Redesigning a minibinder for a Desulfosporinus Spo0A homolog

The target was the stage 0 sporulation protein A homolog from Desulfosporosinus.

Target sequence: MNLIRVLLADDHSVLRKGLKILLDREEDIEVVGEAANGNEACRLAQVLQPDILVLDLSMPELNGFECAKKLKRDLPDMRIVILIRLAKNKNI

Starting minibinder: QEDAFERIAKAIFPLFSSIGAGAVVIFEFEVDDDEDDEELIRDAIDALRRPNESAEDRRRRLARFARERAERARRRGRRLRPLFIVNIQ

A model of the two together, with the target as the first chain:
Amino acid sequence: MNLIRVLLADDHSVLRKGLKILLDREEDIEVVGEAANGNEACRLAQVLQPDILVLDLSMPELNGFECAKKLKRDLPDMRIVILIRLAKNKNI
Amino acid sequence: QEDAFERIAKAIFPLFSSIGAGAVVIFEFEVDDDEDDEELIRDAIDALRRPNESAEDRRRRLARFARERAERARRRGRRLRPLFIVNIQ
């Protein structure tokens, strides 16, 4: 079995746990770590060396995007999947 | 068989529908042109600051994002990177 190792980065803990549950349903996908901010995501990506970083940039903070740019230089084989949620209301 | 990006996007989509997101943009970040992705990301983040946008206006803005991204890739002779846009009402 060819496992796809995924690191999840999202500052909403409930949403991040839901993402993990859905990805864990896939037999060939393993969530190997979770990060709550861009700096943590950058650090964990270098330690864990996942195949894919799922990075939620719905926040106005820039450190996650800057980390994504650094990671593409440092870990060019790692794929980065960006999520941007355009909220229907303010609390999402 | 199916690309990992598409599998991930399809697997996680139901969560966004259940939490009432207005729309979700899912795309793969690539190194070929950091400035193009940066502009797209900043434009999308700025859109998060527009409260009470109608679903039709959001759909038009998202379609514009997709067209501009495709146009930039074509002008630079590059393959269009995967983009998945869902307008959730």

All structures and binding effects described here were computed, not measured.

Round 1 tried F13I+F27K+E38Y. The binder's Phe13 had no steady target contact, Phe27 in strand 1 met target Ile82 with both backbone and side chain, and Glu38 in helix 2 touched target Phe65 and paired with Lys69. The predicted verdict for binding was improvement, making this the current lead. The pose shifted, Lys27 kept only the backbone hydrogen bond, and Tyr38 settled against target Leu57, Phe65 and Ile84. An aromatic ring plausibly suited that greasy patch, though its contribution was not isolated.

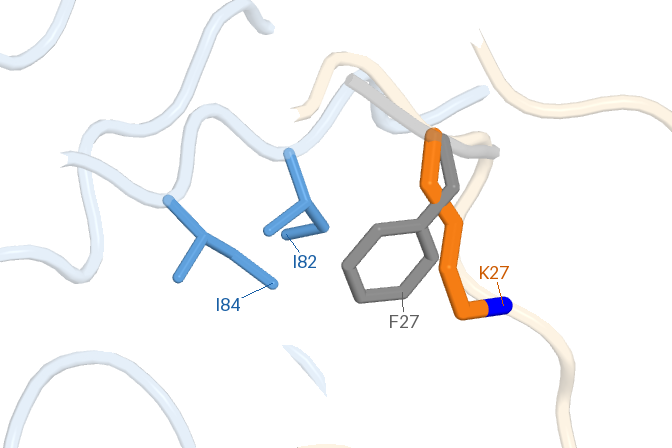
F27K near target Ile82 and Ile84, with the old side chain gray, the new one orange and target residues blue. The close-ups each come from a single predicted structure, whose polar contacts are dashed; the text follows the consensus of the predictions, so the two can differ.

Round 2 tried A4L+G22P+K27E. The binder's Ala4 in helix 1 grazed target Ile4, Ile52 and Arg79, Gly22 had no steady contact, and Lys27 bonded to target Ile82. There was reason to expect weaker binding. Leu4 reached target Ile4 and Ile52, Pro22 touched Leu86, and Glu27 kept the backbone bond. Proline, which lacks a backbone NH, may have suited the strand poorly.

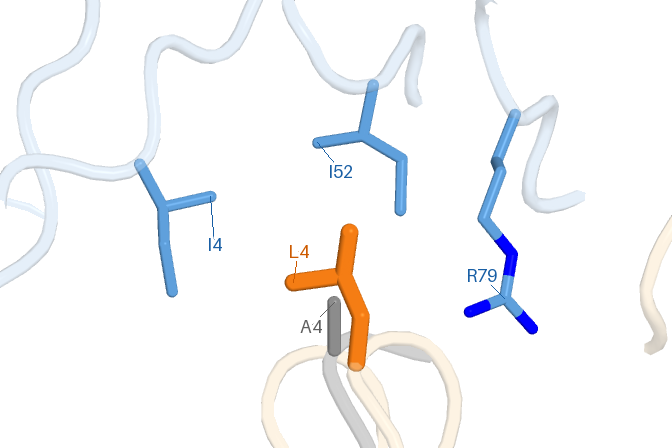
A4L beside target Ile4, Ile52 and Arg79.

Round 3 combined the same strand substitutions with a change to binder Pro14, which brushed target Leu22. I'd call P14E+G22P+K27E a predicted loser for binding. Glu14 leaned on target Leu22, but binder Ile12 and Phe16 lost target Leu23 and Leu19, respectively. Suspicion fell on the shared G22P+K27E pair.

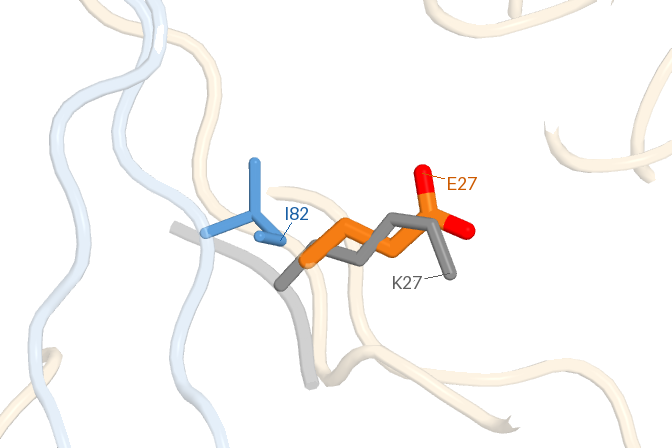
K27E beside target Ile82.

Round 4 tried A4L+V24A+E53I. Besides the small Ala4, this replaced binder Val24, which rested on target Arg85, and Glu53, which had no steady contact. The computed verdict was improvement, and this became the current lead. Leu4 again reached target Ile4 and Ile52, Ala24 only skimmed the target, and binder Tyr38 gained target Ile82. Leucine probably covered hydrophobic surface that alanine could hardly reach.

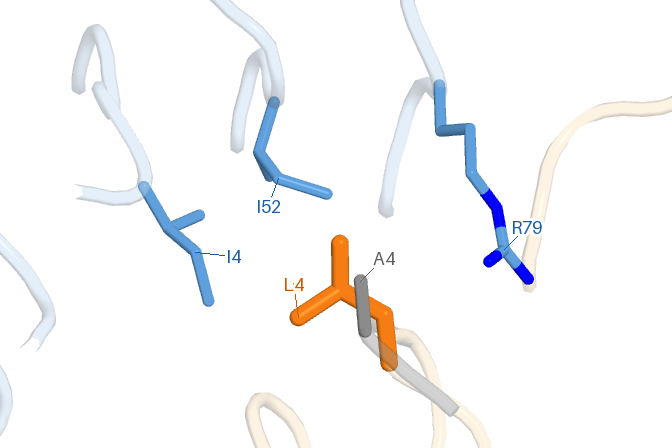
A4L with target Ile4, Ile52 and Arg79.

Round 5 tried A11Q+D34Y+I41N. The binder's Ala11 lay lightly against target Leu22, Leu23 and Glu26, Asp34 grazed Phe65, and Ile41 sat on Ile84. There was reason to expect a weaker complex. Gln11 hydrogen-bonded to target Glu26 and Tyr34 met Phe65, but polar Asn41 now faced hydrophobic Ile84, a mismatch that may have outweighed those gains.

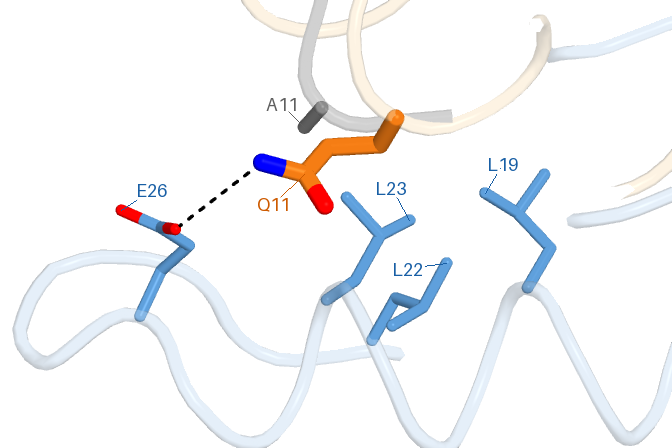
A11Q among target Leu19, Leu22, Leu23 and Glu26.

Round 6 tried E28I+F29R+D33L. The binder's Glu28 formed a salt bridge with target Arg79, and Asp33 brushed Phe65. Binder Phe29 nestled among target Phe65, Ala68, Lys69, Lys72, Ile80 and Ile82, with a backbone bond to Ile80. I'd call this a heavy predicted loser, and no reliable pose emerged. Arginine likely fitted badly in a greasy pocket edged with lysines.

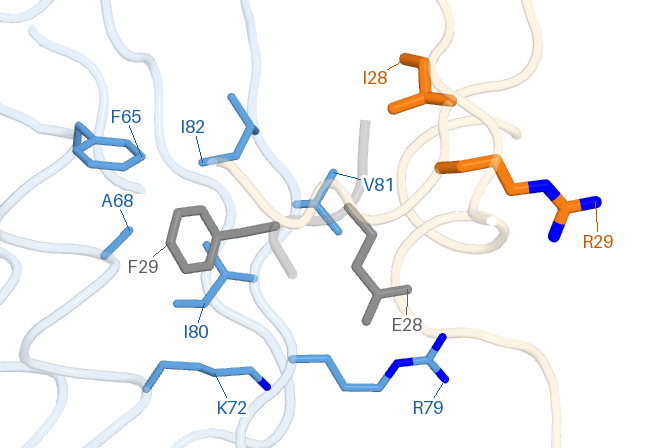
F29R and E28I laid onto the earlier pose, near target Phe65, Lys72, Arg79 and Ile82.

Round 7 tried A23K+A24E+E35D. The binder's Ala23 shared a backbone bond with target Leu86, Ala24 skimmed Ile84 and Arg85, and Glu35 touched Phe65 near the like-charged Glu66. The predicted verdict was impairment. Lys23 formed salt bridges with target Asp10 and Asp56, but crowded the positive Arg85 and lost the Leu86 bond. Glu24 bonded to the backbone of target Ile84, and Asp35 drew back from Phe65. The new charge pairs perhaps did not repay the disturbed strand pairing.

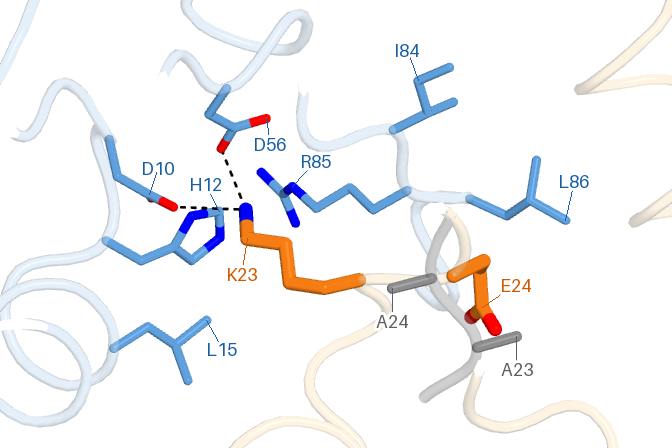
A23K and A24E near target Asp10, Asp56, Arg85 and Leu86, with the old binder laid onto the new pose.

Round 8 tried D33L+I45L+L48I. The binder's Asp33 brushed target Phe65, while in helix 2 Ile45 touched Leu86 and Leu48 had no steady contact. There was reason to expect far weaker binding. The binder could not be placed confidently, and the old contacts did not explain why. D33L, shared with round 6, was one suspect.

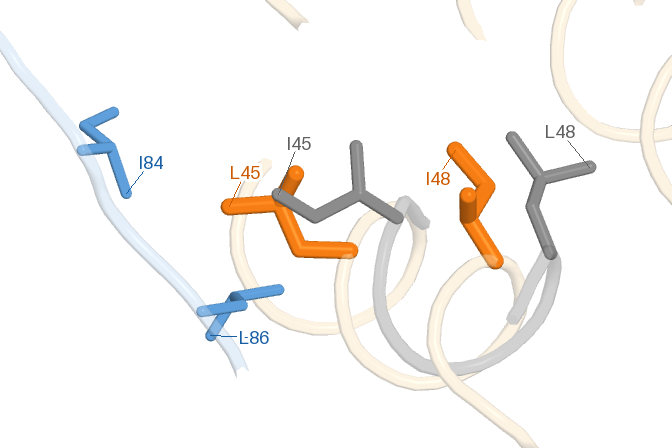
I45L and L48I laid onto the earlier pose, near target Ile84 and Leu86.

Round 9 tried K27H+F29R+D46T, changing the binder's strand-pairing Lys27, its pocket-filling Phe29, and Asp46, which grazed target Leu86. I'd call it a big loser for predicted binding. Again there was no dependable pose, consistent with the pocket disfavoring arginine.

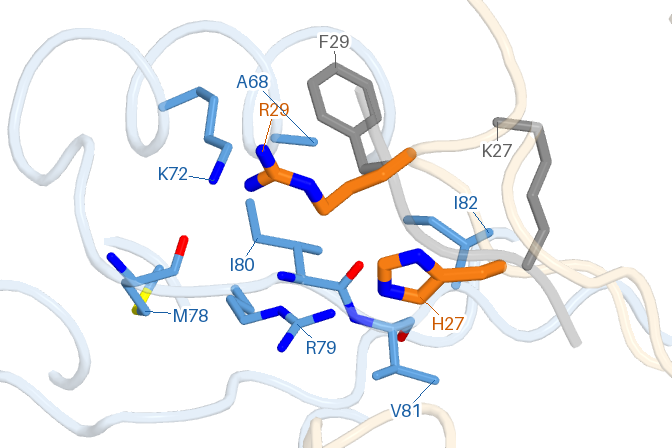
F29R and K27H laid onto the earlier pose, near target Ala68, Lys72, Ile80 and Ile82.

Round 10 tried F16V+F29N+D46E, revisiting binder Phe29 and Asp46 along with Phe16, which lay against target Leu15, Leu83 and Arg85. The computed verdict was severe impairment. The pose moved, and none of the new residues held a steady contact. Removing both aromatic rings probably cost much buried surface.

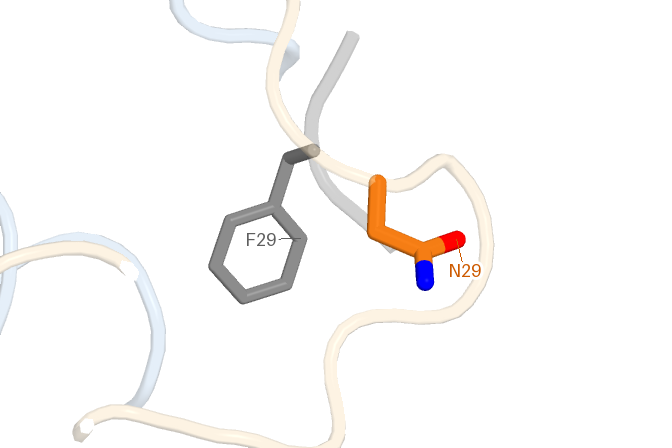
F29N, with the old binder laid onto the new pose.

Round 11 tried L4P+K27T+E28I. The binder's Leu4 covered target Ile4 and Ile52, Lys27 bonded to Ile82, and Glu28 paired with Arg79. There was reason to expect weaker binding. Pro4 kept only target Ile4, and Ile28 traded the salt bridge for contact with Leu83. Thr27 bonded to target Ile84 while binder Ala23 and Val25 lost their backbone bonds, suggesting that the strand had slipped out of register.

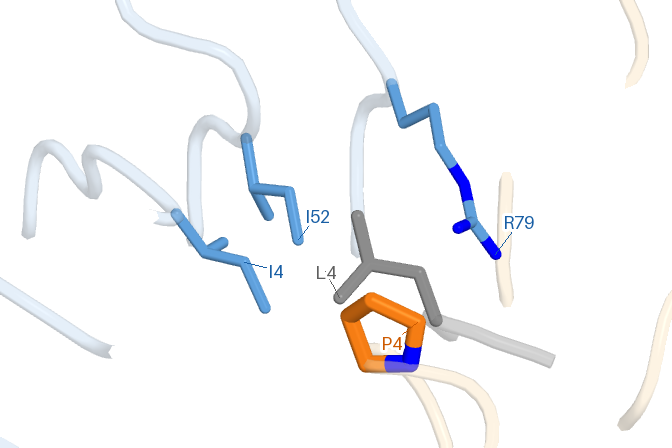
L4P beside target Ile4, Ile52 and Arg79.

Round 12 tried F5L+I26M+R81L. The binder's Phe5 rested on target Val81, Ile26 touched Leu83, and Arg81 sat near the like-charged Arg79. I'd call this a large predicted loss. Leu5 and Met26 both touched target Val81, and binder Leu81 had no steady contact. Such modest contact changes hardly explained the drop, though the original side chains may have fitted more snugly.

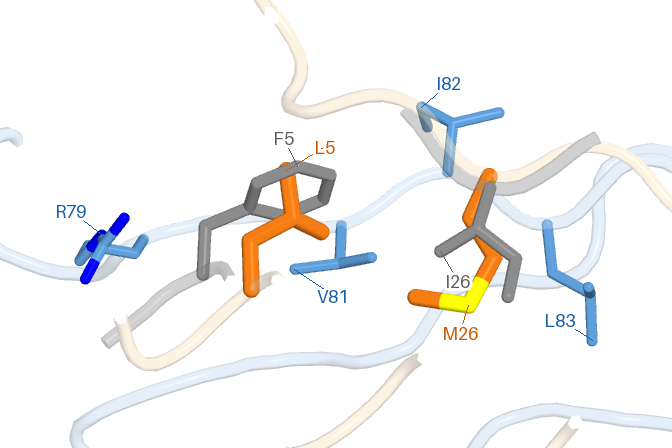
I26M and F5L near target Arg79, Val81, Ile82 and Leu83.

Round 13 tried D3Q+L4I+L15N. The binder's Asp3 paired with target Arg79, Leu4 covered Ile4 and Ile52, and binder Leu15 lay along the target's Leu15, Gly18 and Leu19. The predicted verdict was impairment. Gln3 lost the salt bridge, binder Ile4 kept only target Ile52, and Asn15 touched target Leu22 instead. Both electrostatic and hydrophobic losses probably contributed.

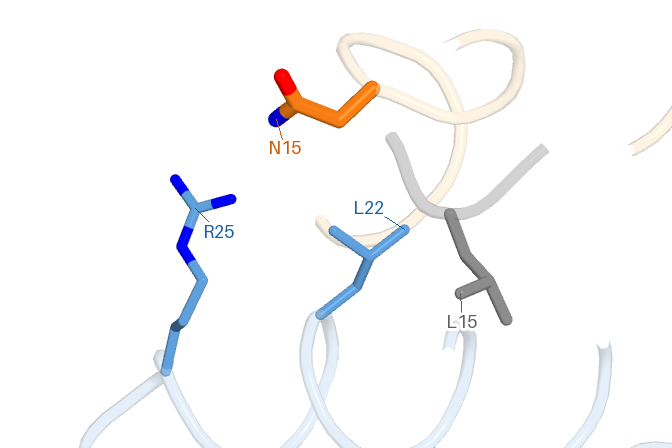
L15N near target Leu22 and Arg25, with the old binder laid onto the new pose.

Round 14 tried D3Y+I12A+I26E. The binder's Asp3 paired with target Arg79, Ile12 contacted Leu19 and Leu23, and Ile26 touched Leu83. There was reason to expect much weaker binding, and no trustworthy pose appeared. Alanine likely left a hollow, while glutamate brought charge to a nonpolar surface.

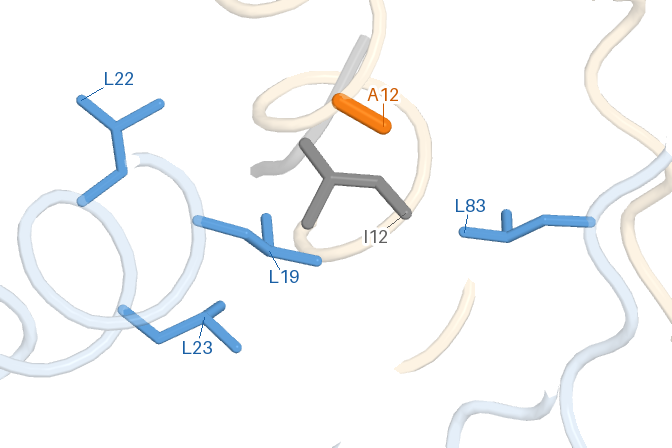
I12A near target Leu19, Leu22, Leu23 and Leu83.

Round 15 tried A21I+I45L+N52G. The binder's loop residue Ala21 grazed target Leu86, Ala87 and Lys88, Ile45 touched Leu86, and Asn52 had no steady contact. I'd call this a predicted winner, and it became the current lead. Ile21 lay against target Arg85, and Leu45 spanned Ile84 and Leu86. Binder Gly20 and Gly22 gained backbone bonds to target Lys88 and Leu86, so longer strand pairing may have helped. I45L evidently could be tolerated, despite round 8.

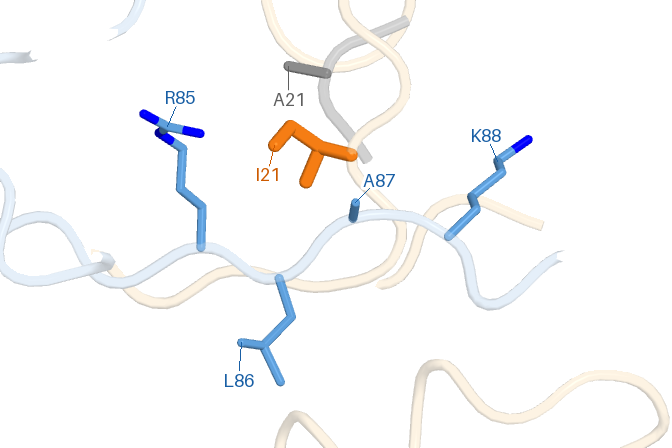
A21I beside target Arg85, Leu86, Ala87 and Lys88.

Round 16 tried I19L+G22P+K27E. The binder's Ile19 touched target His12, Val14 and Leu15, while Gly22 and Lys27 bonded to the target's backbone. The computed verdict was severe impairment, with no credible pose. Proline may have disrupted the newly extended pairing.

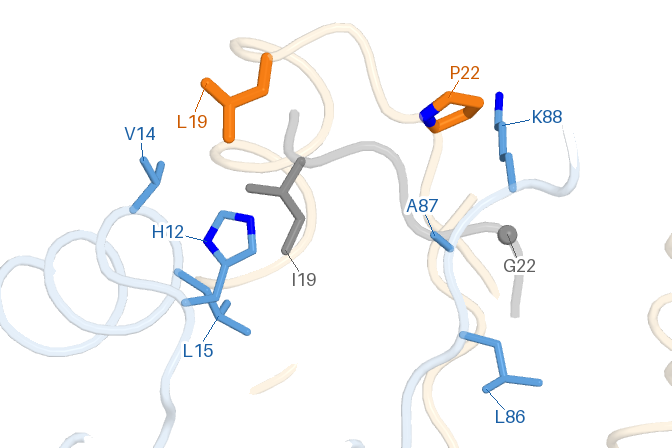
I19L and G22P laid onto the earlier pose, near target His12, Val14, Leu15 and Leu86.

Round 17 tried L15V+K27E+L83E. The binder's Leu15 lay along target Leu15, Gly18, Leu19 and Leu22, Lys27 bonded to Ile82, and binder Leu83 had no steady contact. There was reason to expect far weaker binding. The substituted positions kept the same partners, although binder Arg42 and Arg49 lost target Ile84 and Ala87, respectively. The new charges might have unsettled the binder's own fold.

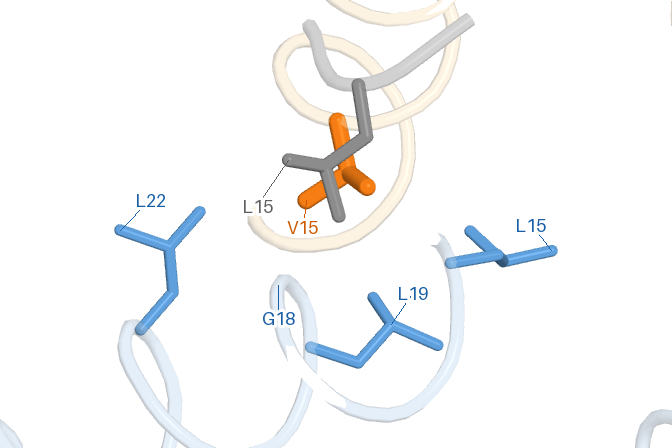
L15V against target Leu15, Gly18, Leu19 and Leu22.

Round 18 tried K27E+L80P+V86S. The binder's Lys27 bonded to target Ile82, while its Leu80 and Val86 had no steady target contact. I'd call this a heavy predicted loser. Glu27 swapped its backbone bond for a salt bridge with target Arg79, and binder Gly20 and Tyr38 lost target Lys88 and Ile84, respectively. Proline and serine may have weakened the fold supporting the interface.

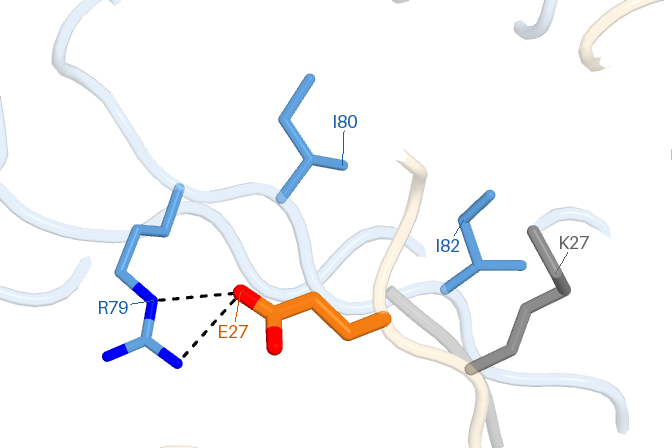
K27E near target Arg79, Ile80 and Ile82.

The best design came from round 15 and carried the substitutions of rounds 1, 4 and 15. It had a confidently modelled interface and far better predicted binding than the start.

Final minibinder: QEDLFERIAKAIIPLFSSIGIGAAVIKEFEVDDDEDDYELIRDALDALRRPGISAEDRRRRLARFARERAERARRRGRRLRPLFIVNIQ

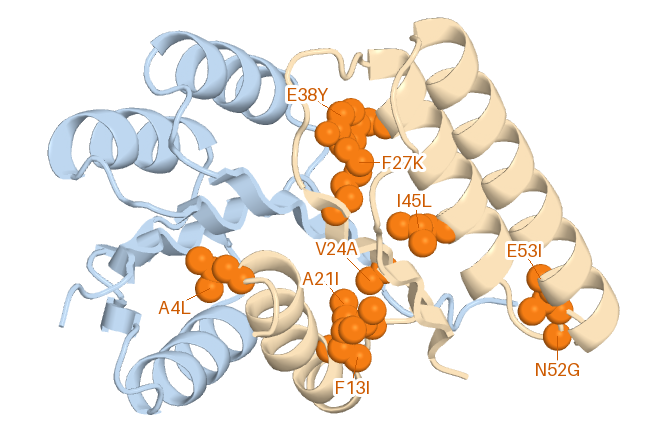
The final complex, with the target pale blue, the binder pale orange and side chains that differ from the start as orange spheres.

The predictions favor a binder whose backbone, from Gly20 to Phe29, pairs with the target's Ile80 to Lys88 stretch, with Phe29 filling the pocket beside target Phe65. On one flank, they favor bulky hydrophobic residues at binder positions 4, 5, 12, 15, 16 and 19. On the other, they favor Tyr38, Ile41 and Leu45 over target Leu57, Phe65, Ile84 and Leu86. At the rim, binder Asp3 and Glu28 complement target Arg79, and binder Arg7 complements target Glu26 and Asp28.

They disfavor polar replacements for Phe29, smaller or polar side chains on the hydrophobic flanks, proline at binder position 22, and new salt bridges gained at the expense of backbone pairing. Every variant with K27E or D33L also fared worse, though no substitution was tested alone.